Student: How can one small helical protein satisfy a site that mixes oily side chains, exposed backbone and charges of both signs? The target is a bacterial GNAT family N-acetyltransferase, and the binder is a 63-residue minibinder.

Target: MAADLVWKHARFDALSVRELYALLQLRSAVFVVEQDCLFQDMDDSDAQAMHLMAWSGDRLLAYARCFGPGVKFGEASIGRVATHIAARGTGLGLLLVQKAIGLVSATWGTQPIRIGAQARLRKFYQGLGFDDMGIPYVEDGIDHLEMVWRPPTQEMTRHAQ

Starting binder: SELEEVKRELRELGEKARNAKSEREYRYYRRRFYIVYDSFGFQSTHGEELMKVYREYADVLER

This is the structural model for those sequences.
Amino acid sequence: MAADLVWKHARFDALSVRELYALLQLRSAVFVVEQDCLFQDMDDSDAQAMHLMAWSGDRLLAYARCFGPGVKFGEASIGRVATHIAARGTGLGLLLVQKAIGLVSATWGTQPIRIGAQARLRKFYQGLGFDDMGIPYVEDGIDHLEMVWRPPTQEMTRHAQ
Amino acid sequence: SELEEVKRELRELGEKARNAKSEREYRYYRRRFYIVYDSFGFQSTHGEELMKVYREYADVLER
């Protein structure tokens, strides 16, 4: 499954109609149908995002949208992070977030990235270098935390090779 | 283990959805099942074990 993935990113205007349909379909399946939450998922922010996609053939298995500083927060940000149900428990979530961090850095420069994370994922994001900012909140009955990723130091990069 | 705790939580939610006394109660437990399933599946490599639990409740969740 993960070995056959094709990663692609595109700004809104460069998405094909099929790519746009697929990412909206995945977001609807995860955030609206599974989570049983009626909200306007297709907000005006999609036009300002870099869209990150992981494909297995013609099936979209993972998605995130990335923003530069000043769009969602003062910092750059990542949101709408979703995996297809068929790809859950395969390690794809870790790879998706790592790719998203790299994409933000490549697109807008290496800088802090802020997210609103489900509280259940706190330790997962901490393992990726995100710090808990001590700002809890509830959205749609789900506990959330604001977290910030900061670039690693030169010493860490050298040891990790 | 966290995997065993999550499997227990999913089974509890699945049974509550199966035994729900109203459409509102059913949708509540179904929603919570998917939130737990997605969040743990996102962060883990235990997909086969999670899918076995999902299959135990697929008829309930996908009715």
């Amino acid at each position: 499954m993960a070995a056959d993935l094709v990663w692609k990113h595109a700004r809104f205007d460069a998405l094909s109609v099929r790519e746009l349909y697929a990412l909206l379909q995945l977001r609807s399946a995860v955030f609206v149908v599974e989570q049983d939450c009626l909200f306007q998922d297709m907000d005006d922010s999609d036009a300002q995002a870099m869209h990150l996609m992981a494909w297995s053939g013609d099936r979209l298995l993972a998605y995130a949208r990335c923003f530069g500083p000043g769009v969602k927060f003062g910092e750059a940000s990542i949101g709408r992070v979703a995996t297809h149900i068929a790809a859950r428990g395969t390690g794809l979530g870790l790879l998706l977030v790592q790719k998203a961090i790299g994409l933000v850095s490549a697109t807008w420069g290496t800088q802090p990235i802020r997210i609103g994370a489900q509280a259940r994922l706190r330790k997962f994001y901490q393992g990726l270098g995100f710090d808990d900012m001590g700002i809890p909140y509830v959205e749609d009955g789900i506990d959330h935390l604001e977290m910030v990723w900061r670039p690693p130091t030169q010493e860490m990069t050298r040891h990790a090779q | 283990s966290e995997l065993e705790e999550v499997k227990r939580e999913l089974r509890e939610l699945g049974e509550k959805a199966r035994n729900a006394k109203s459409e509102r109660e059913y949708r509540y437990y179904r929603r919570r099942f998917y939130i737990v399933y997605d969040s743990f599946g996102f962060q883990s490599t235990h997909g086969e074990e999670l899918m076995k639990v999902y299959r135990e409740y697929a008829d309930v969740l996908e009715r």

Tutor: Each patch needs its own kind of partner, and the binder's second helix supplies most of them. All the structures and outcomes here come from computation, not measurement.

Student: What does Ile35Val/Gln43Ser do to the starting design?

Tutor: It is about level by the score, so the start remains the baseline. Valine keeps isoleucine's contact with target Ile142. Serine still touches target Phe124 but no longer reaches Leu121, while binder Phe42 gains a backbone hydrogen bond to target Gly93.

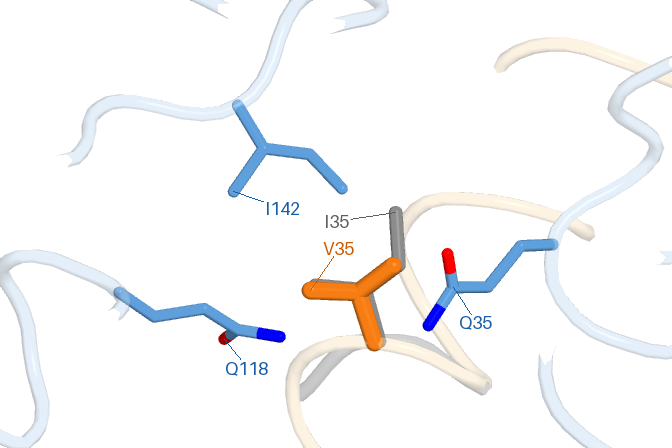
Ile35Val, with the old side chain gray, the new one orange, and target Gln35, Gln118 and Ile142 blue. Dashes in these pictures mark polar contacts in a single prediction; the description keeps to bonds found in a majority of the models.

Student: What about Arg31Lys/Arg32Met/Ser39Ala?

Tutor: These edits are expected to help, and all three enter the baseline. Like arginine, lysine lies against target Gln35, Asp36 and Ile142 and bonds to the Asp140 backbone, though the bond to Gln35 goes. Binder position 32 has no stable contact either way. Alanine gives up serine's hydrogen bond to target Arg120 but stays against Arg120 and Leu121. No single edit can take the credit.

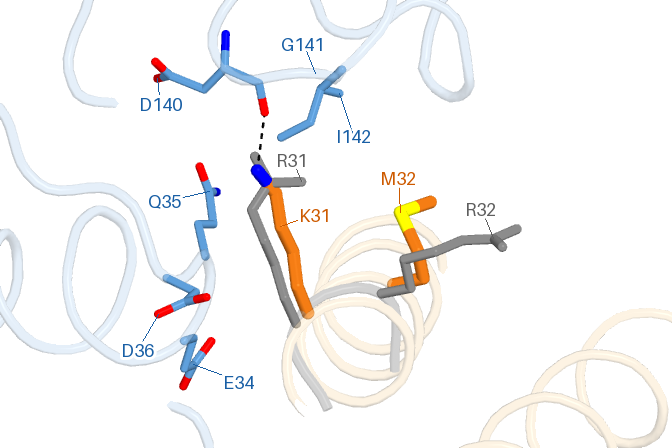
Arg31Lys/Arg32Met with target Gln35, Asp36, Asp140 and Ile142.

Student: And Arg27Ser/Ser44Leu?

Tutor: That design is inferior by the score and is dropped. Binder position 27 loses its salt bridge to target Asp36. In the binder's loop, serine's backbone bonds to target Thr90 and Gly91 give way to a leucine that only grazes Gly89 and Thr90. Either loss could be responsible.

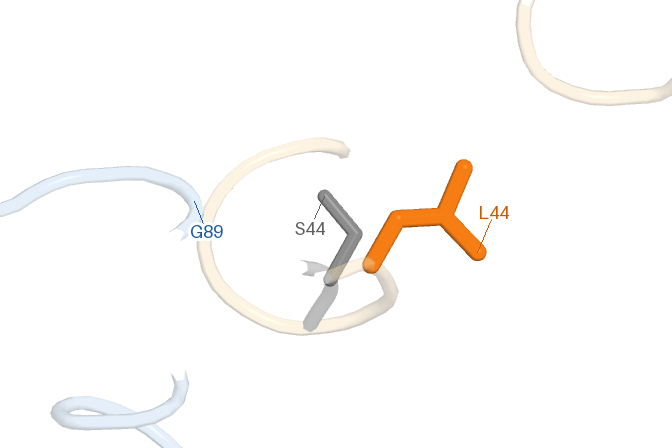
Ser44Leu beside target Gly89.

Student: How does Tyr37Phe fare?

Tutor: It is superior by the score and joins the baseline. Both rings rest on target Ile85 and Arg88, so the contacts don't explain the gain. Perhaps a ring without a hydroxyl better suits isoleucine and the hydrocarbon stretch of arginine.

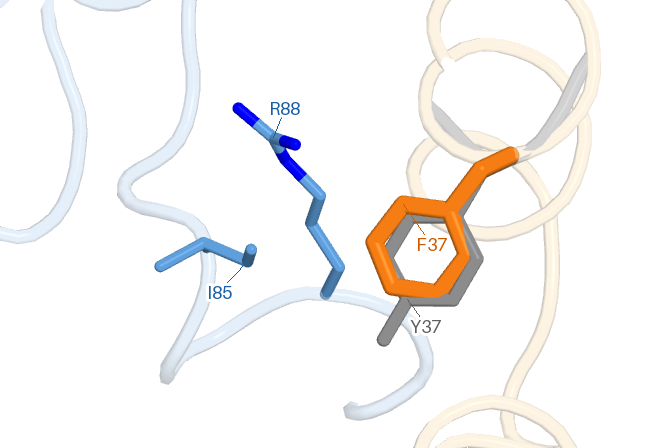
Tyr37Phe with target Ile85 and Arg88.

Student: What happens with Ala39Val/Ser44Gln?

Tutor: The pair is expected to hurt badly, so the baseline stands. Valine still meets target Arg120 and Leu121, and glutamine's backbone bonds to target Thr90 as well as Gly91. However, binder Ile35 loses target Gln35, and binder Gln43 loses target Leu121. Branched valine may fit this helical position poorly, though its effect isn't isolated.

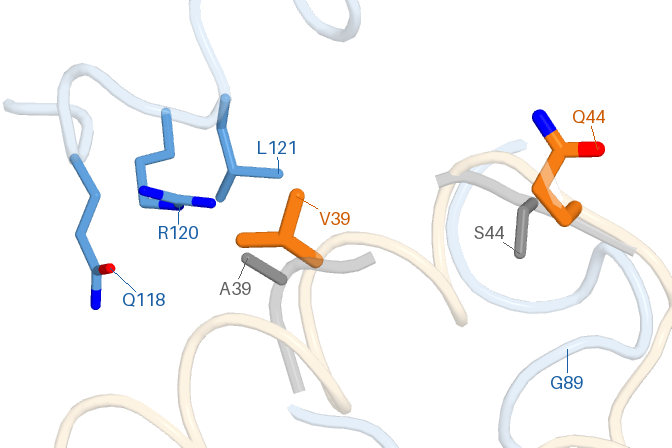
Ala39Val/Ser44Gln with target Gly89, Arg120 and Leu121.

Student: And Asp38Ala?

Tutor: Little difference is expected, and aspartate stays. Alanine still touches target Arg88 but loses the salt bridge to it and a hydrogen bond to target Gln35. It also removes a negative charge near target Glu34, so lost attraction and relieved repulsion may cancel.

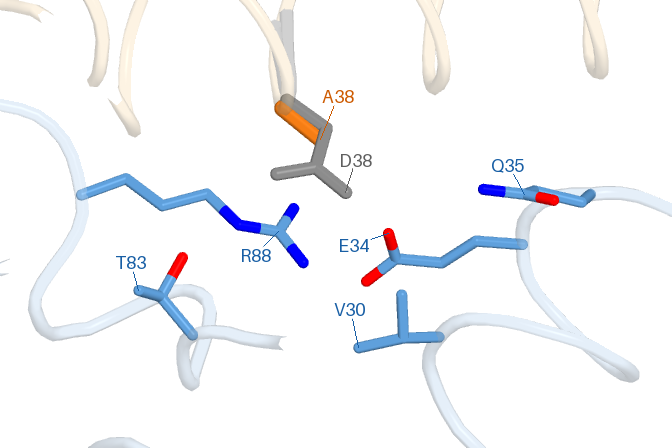
Asp38Ala among target Glu34, Gln35 and Arg88.

Student: What comes of Lys31Gln/Gly41Lys/Phe42Val?

Tutor: By the score it is far inferior, and it is discarded. The binder cannot be placed reliably, so its new contacts are unknown. In the baseline, binder Phe42 nestles among target Val81, Thr83, Gly93, Val97, Leu121 and Phe124, and binder Gly41 bonds backbone to backbone with target Gly89. Valine might underfill that pocket and lysine crowd that loop, but position 31 also loses its charge.

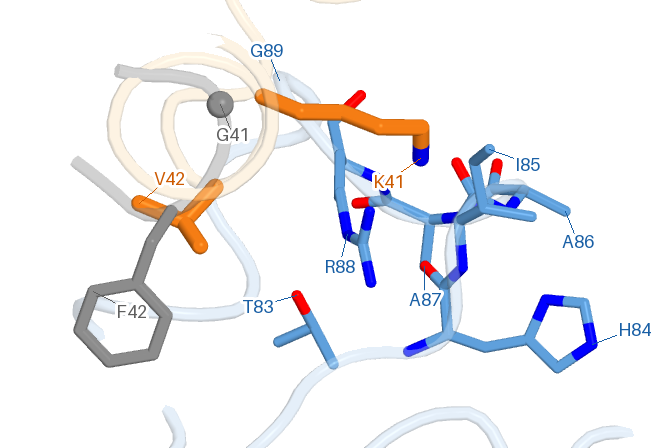
Gly41Lys/Phe42Val laid onto the earlier design's pose, near target Thr83, Ile85, Arg88 and Gly89.

Student: How about Tyr34Leu/Asp38Tyr/Ala39Thr?

Tutor: This combination is expected to hurt and isn't kept. Leucine retains the contact with target Glu34, and threonine those with target Arg120 and Leu121. The new tyrosine trades aspartate's salt bridge for contact with target Val30 and a bond to the Val81 backbone. Meanwhile, binder Arg30 loses its bond to the backbone of target Val33, so the added bulk may shift the helix.

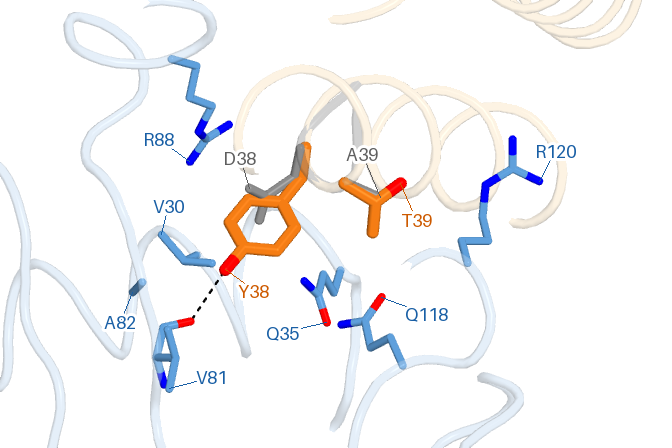
Asp38Tyr/Ala39Thr with target Val30, Val81, Arg88 and Arg120.

Student: What does Glu12Arg/Ala39Asp/Gln43Asn give?

Tutor: A design far inferior by the score, leaving the baseline unchanged. Binder position 12 makes no lasting contact before or after. The new aspartate and binder Asp38 form salt bridges with target Arg120, while binder Glu9 loses its own. Binder positions 39 and 43 both let go of target Leu121, and binder Lys31 loses contacts with target Asp140 and Ile142. The new charge pairs apparently don't repay those losses.

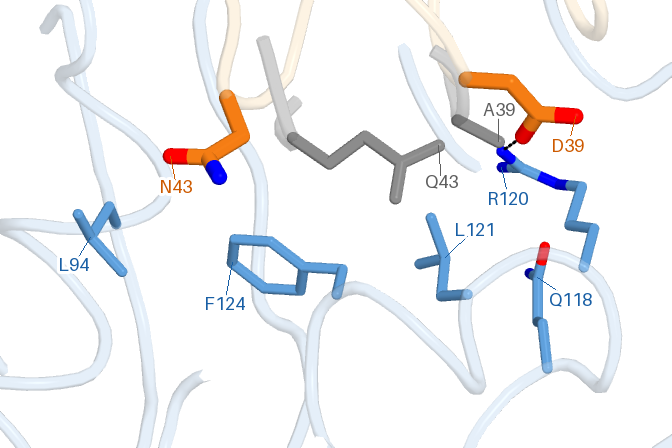
Ala39Asp/Gln43Asn with target Arg120, Leu121 and Phe124.

Student: And Phe37Lys/Asp38Tyr?

Tutor: These are expected to hurt greatly, and neither is kept. Lysine finds no steady partner where phenylalanine covers target Ile85 and Arg88. Tyrosine again reaches target Val30 and Val81 at the cost of the salt bridge. A positive charge probably substitutes poorly for a ring beside arginine, although both edits may contribute.

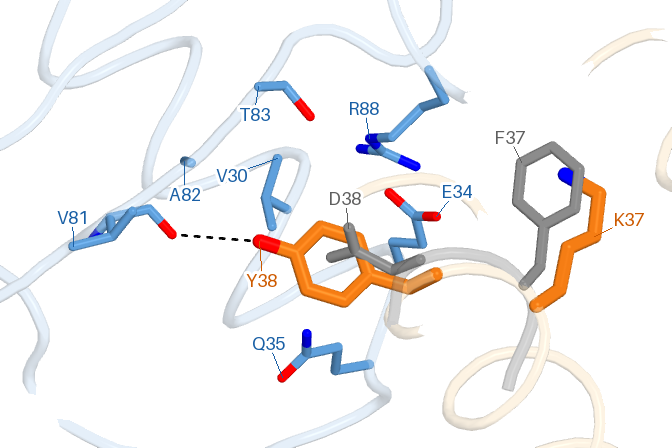
Phe37Lys/Asp38Tyr with target Val30, Val81 and Arg88.

Student: What about Glu9Asp/Arg30Gln?

Tutor: It is far inferior by the score and is set aside, with no trustworthy placement on the target. In the baseline, binder Glu9 pairs with target Arg120, and binder Arg30 bonds to the backbone of target Val33. Shorter side chains might not reach, but that is conjecture.

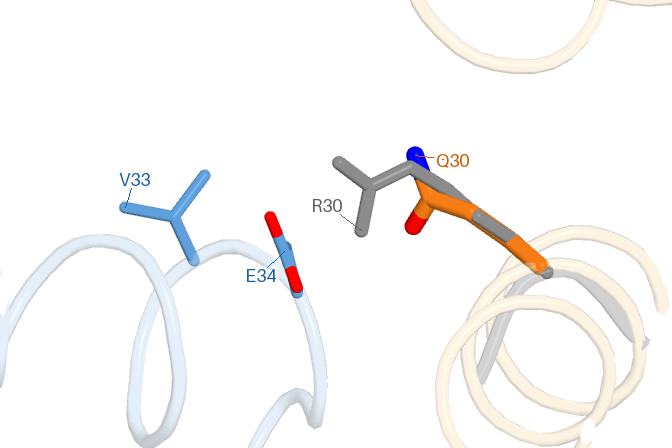
Arg30Gln laid onto the earlier design's pose, beside target Val33 and Glu34.

Student: How does Lys31Gln/Phe37Pro turn out?

Tutor: It is expected to hurt severely, so the baseline holds. The modelled arrangement is too uncertain to show new contacts. Proline removes the ring that covers target Ile85 and tends to break helices, while glutamine removes a positive charge near target Asp36 and Asp140. Either could matter.

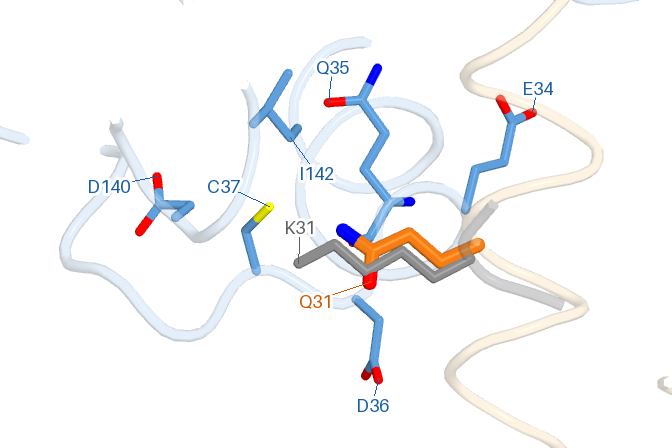
Lys31Gln laid onto the earlier design's pose, near target Gln35, Asp36, Asp140 and Ile142.

Student: And Leu13Tyr/Gln43Ser?

Tutor: This design is superior by the score and becomes the baseline. Neither residue at binder position 13, in the first helix, steadily touches the target. Serine keeps target Phe124 and loses Leu121, so the contacts leave the gain unexplained. Gln43Ser makes little difference alongside Ile35Val, which hints at a role for the tyrosine, but the backgrounds differ.

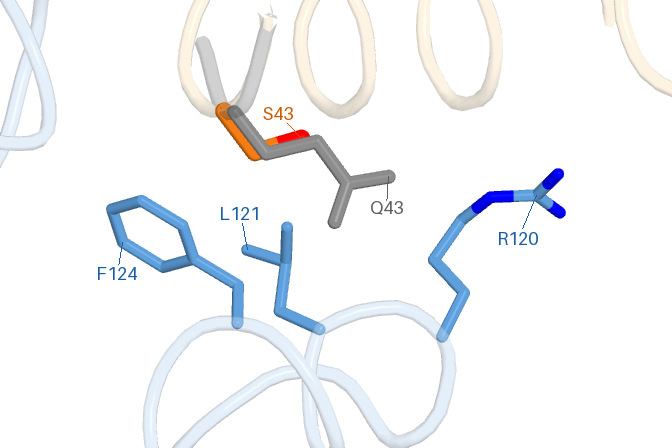
Gln43Ser with target Arg120, Leu121 and Phe124.

Student: What follows from Ile35Gln/Gly41Gln/Phe42Tyr?

Tutor: The edits are expected to hurt a great deal and are dropped. No dependable model of the complex emerges. Binder Ile35, which lies against target Gln35 and Ile142 in the baseline, turns polar. Binder Gly41 gains a side chain beside target Gly89, and the pocket-filling ring gains a hydroxyl. Crowding or burial of polar groups is a plausible cause.

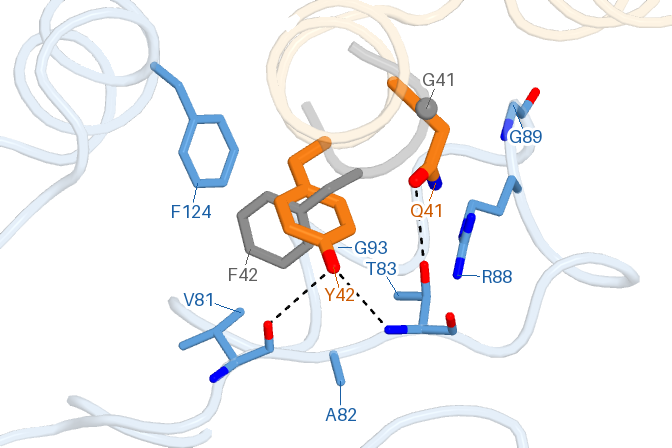
Gly41Gln/Phe42Tyr with target Val81, Thr83, Gly89, Gly93 and Phe124.

Student: What does Lys31Arg do alone?

Tutor: It roughly ties by the score, so lysine stays. Arginine keeps the same packing and the bond to the backbone of target Asp140. It swaps the salt bridge that lysine now makes there for a bond to the backbone of target Gln35. Either long, positive side chain seems acceptable.

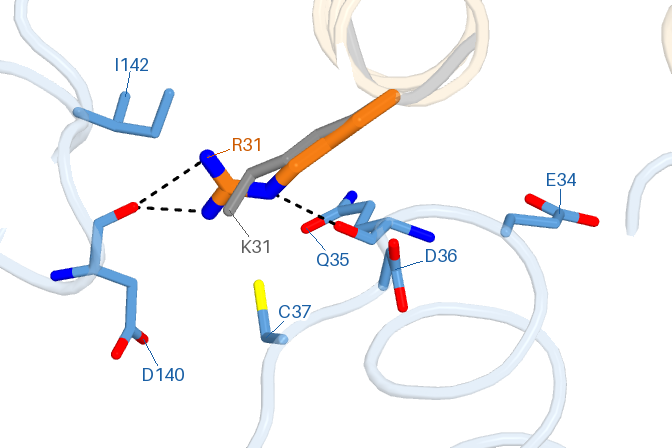
Lys31Arg with target Gln35, Asp36, Asp140 and Ile142.

Student: And Asp38Asn?

Tutor: It is expected neither to help nor to hurt, and isn't adopted. Asparagine hydrogen-bonds to target Glu34, Gln35 and Arg88, giving up both the salt bridge and the like-charge repulsion. As with alanine, the charge appears dispensable.

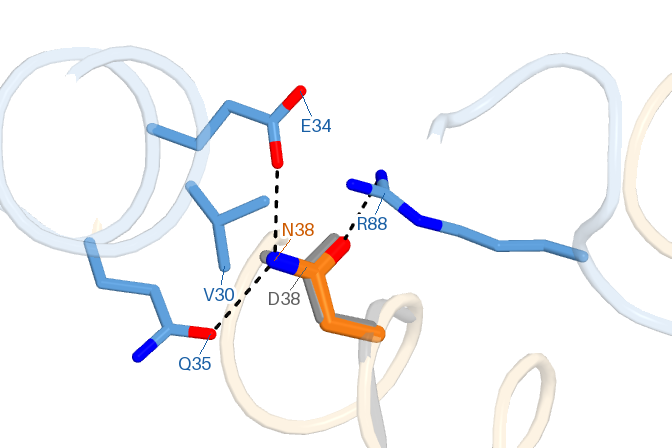
Asp38Asn among target Glu34, Gln35 and Arg88.

Student: Which design is best overall?

Tutor: The one carrying Leu13Tyr/Arg31Lys/Arg32Met/Tyr37Phe/Ser39Ala/Gln43Ser. It is far superior to the start by the score, with a confidently predicted interface in which binder Met32 also touches target Ile142.

Final binder: SELEEVKRELREYGEKARNAKSEREYRYYRKMFYIVFDAFGFSSTHGEELMKVYREYADVLER

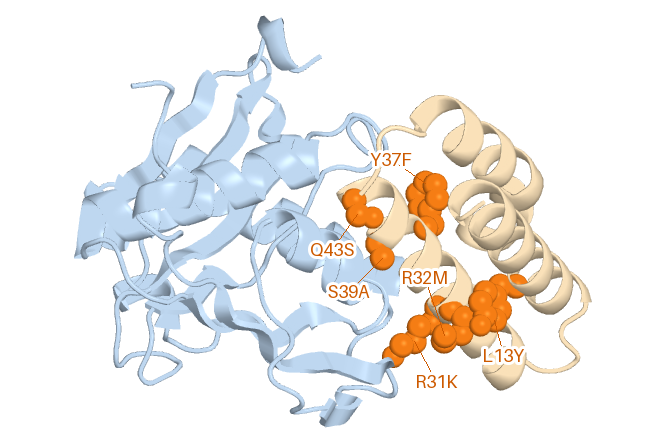
The whole final complex, with the target pale blue, the binder pale orange and side chains that differ from the start as orange spheres.

Student: So what does this target want from a binder?

Tutor: The predictions favor phenylalanine at binder position 37, against target Ile85, and at 42, in the pocket lined by target Val81, Leu121 and Phe124. They favor a small residue at 39, and keeping binder Gly41 and Ser44, whose backbones meet the target's Gly89 to Gly91 loop. Around these sit long charged side chains: binder Glu9 for target Arg120, binder Arg27 for target Asp36, binder Arg30 for the backbone of target Val33, and lysine or arginine at 31 for target Asp140. Binder position 38 accepts aspartate, asparagine or alanine.

The cautions are less certain, because they come from combined edits. In the binder, the predictions favor avoiding lysine or proline at 37, tyrosine at 38, branched or acidic residues at 39, long side chains at 41, replacements for Phe42, and shorter residues at 9, 27, 30 and 31.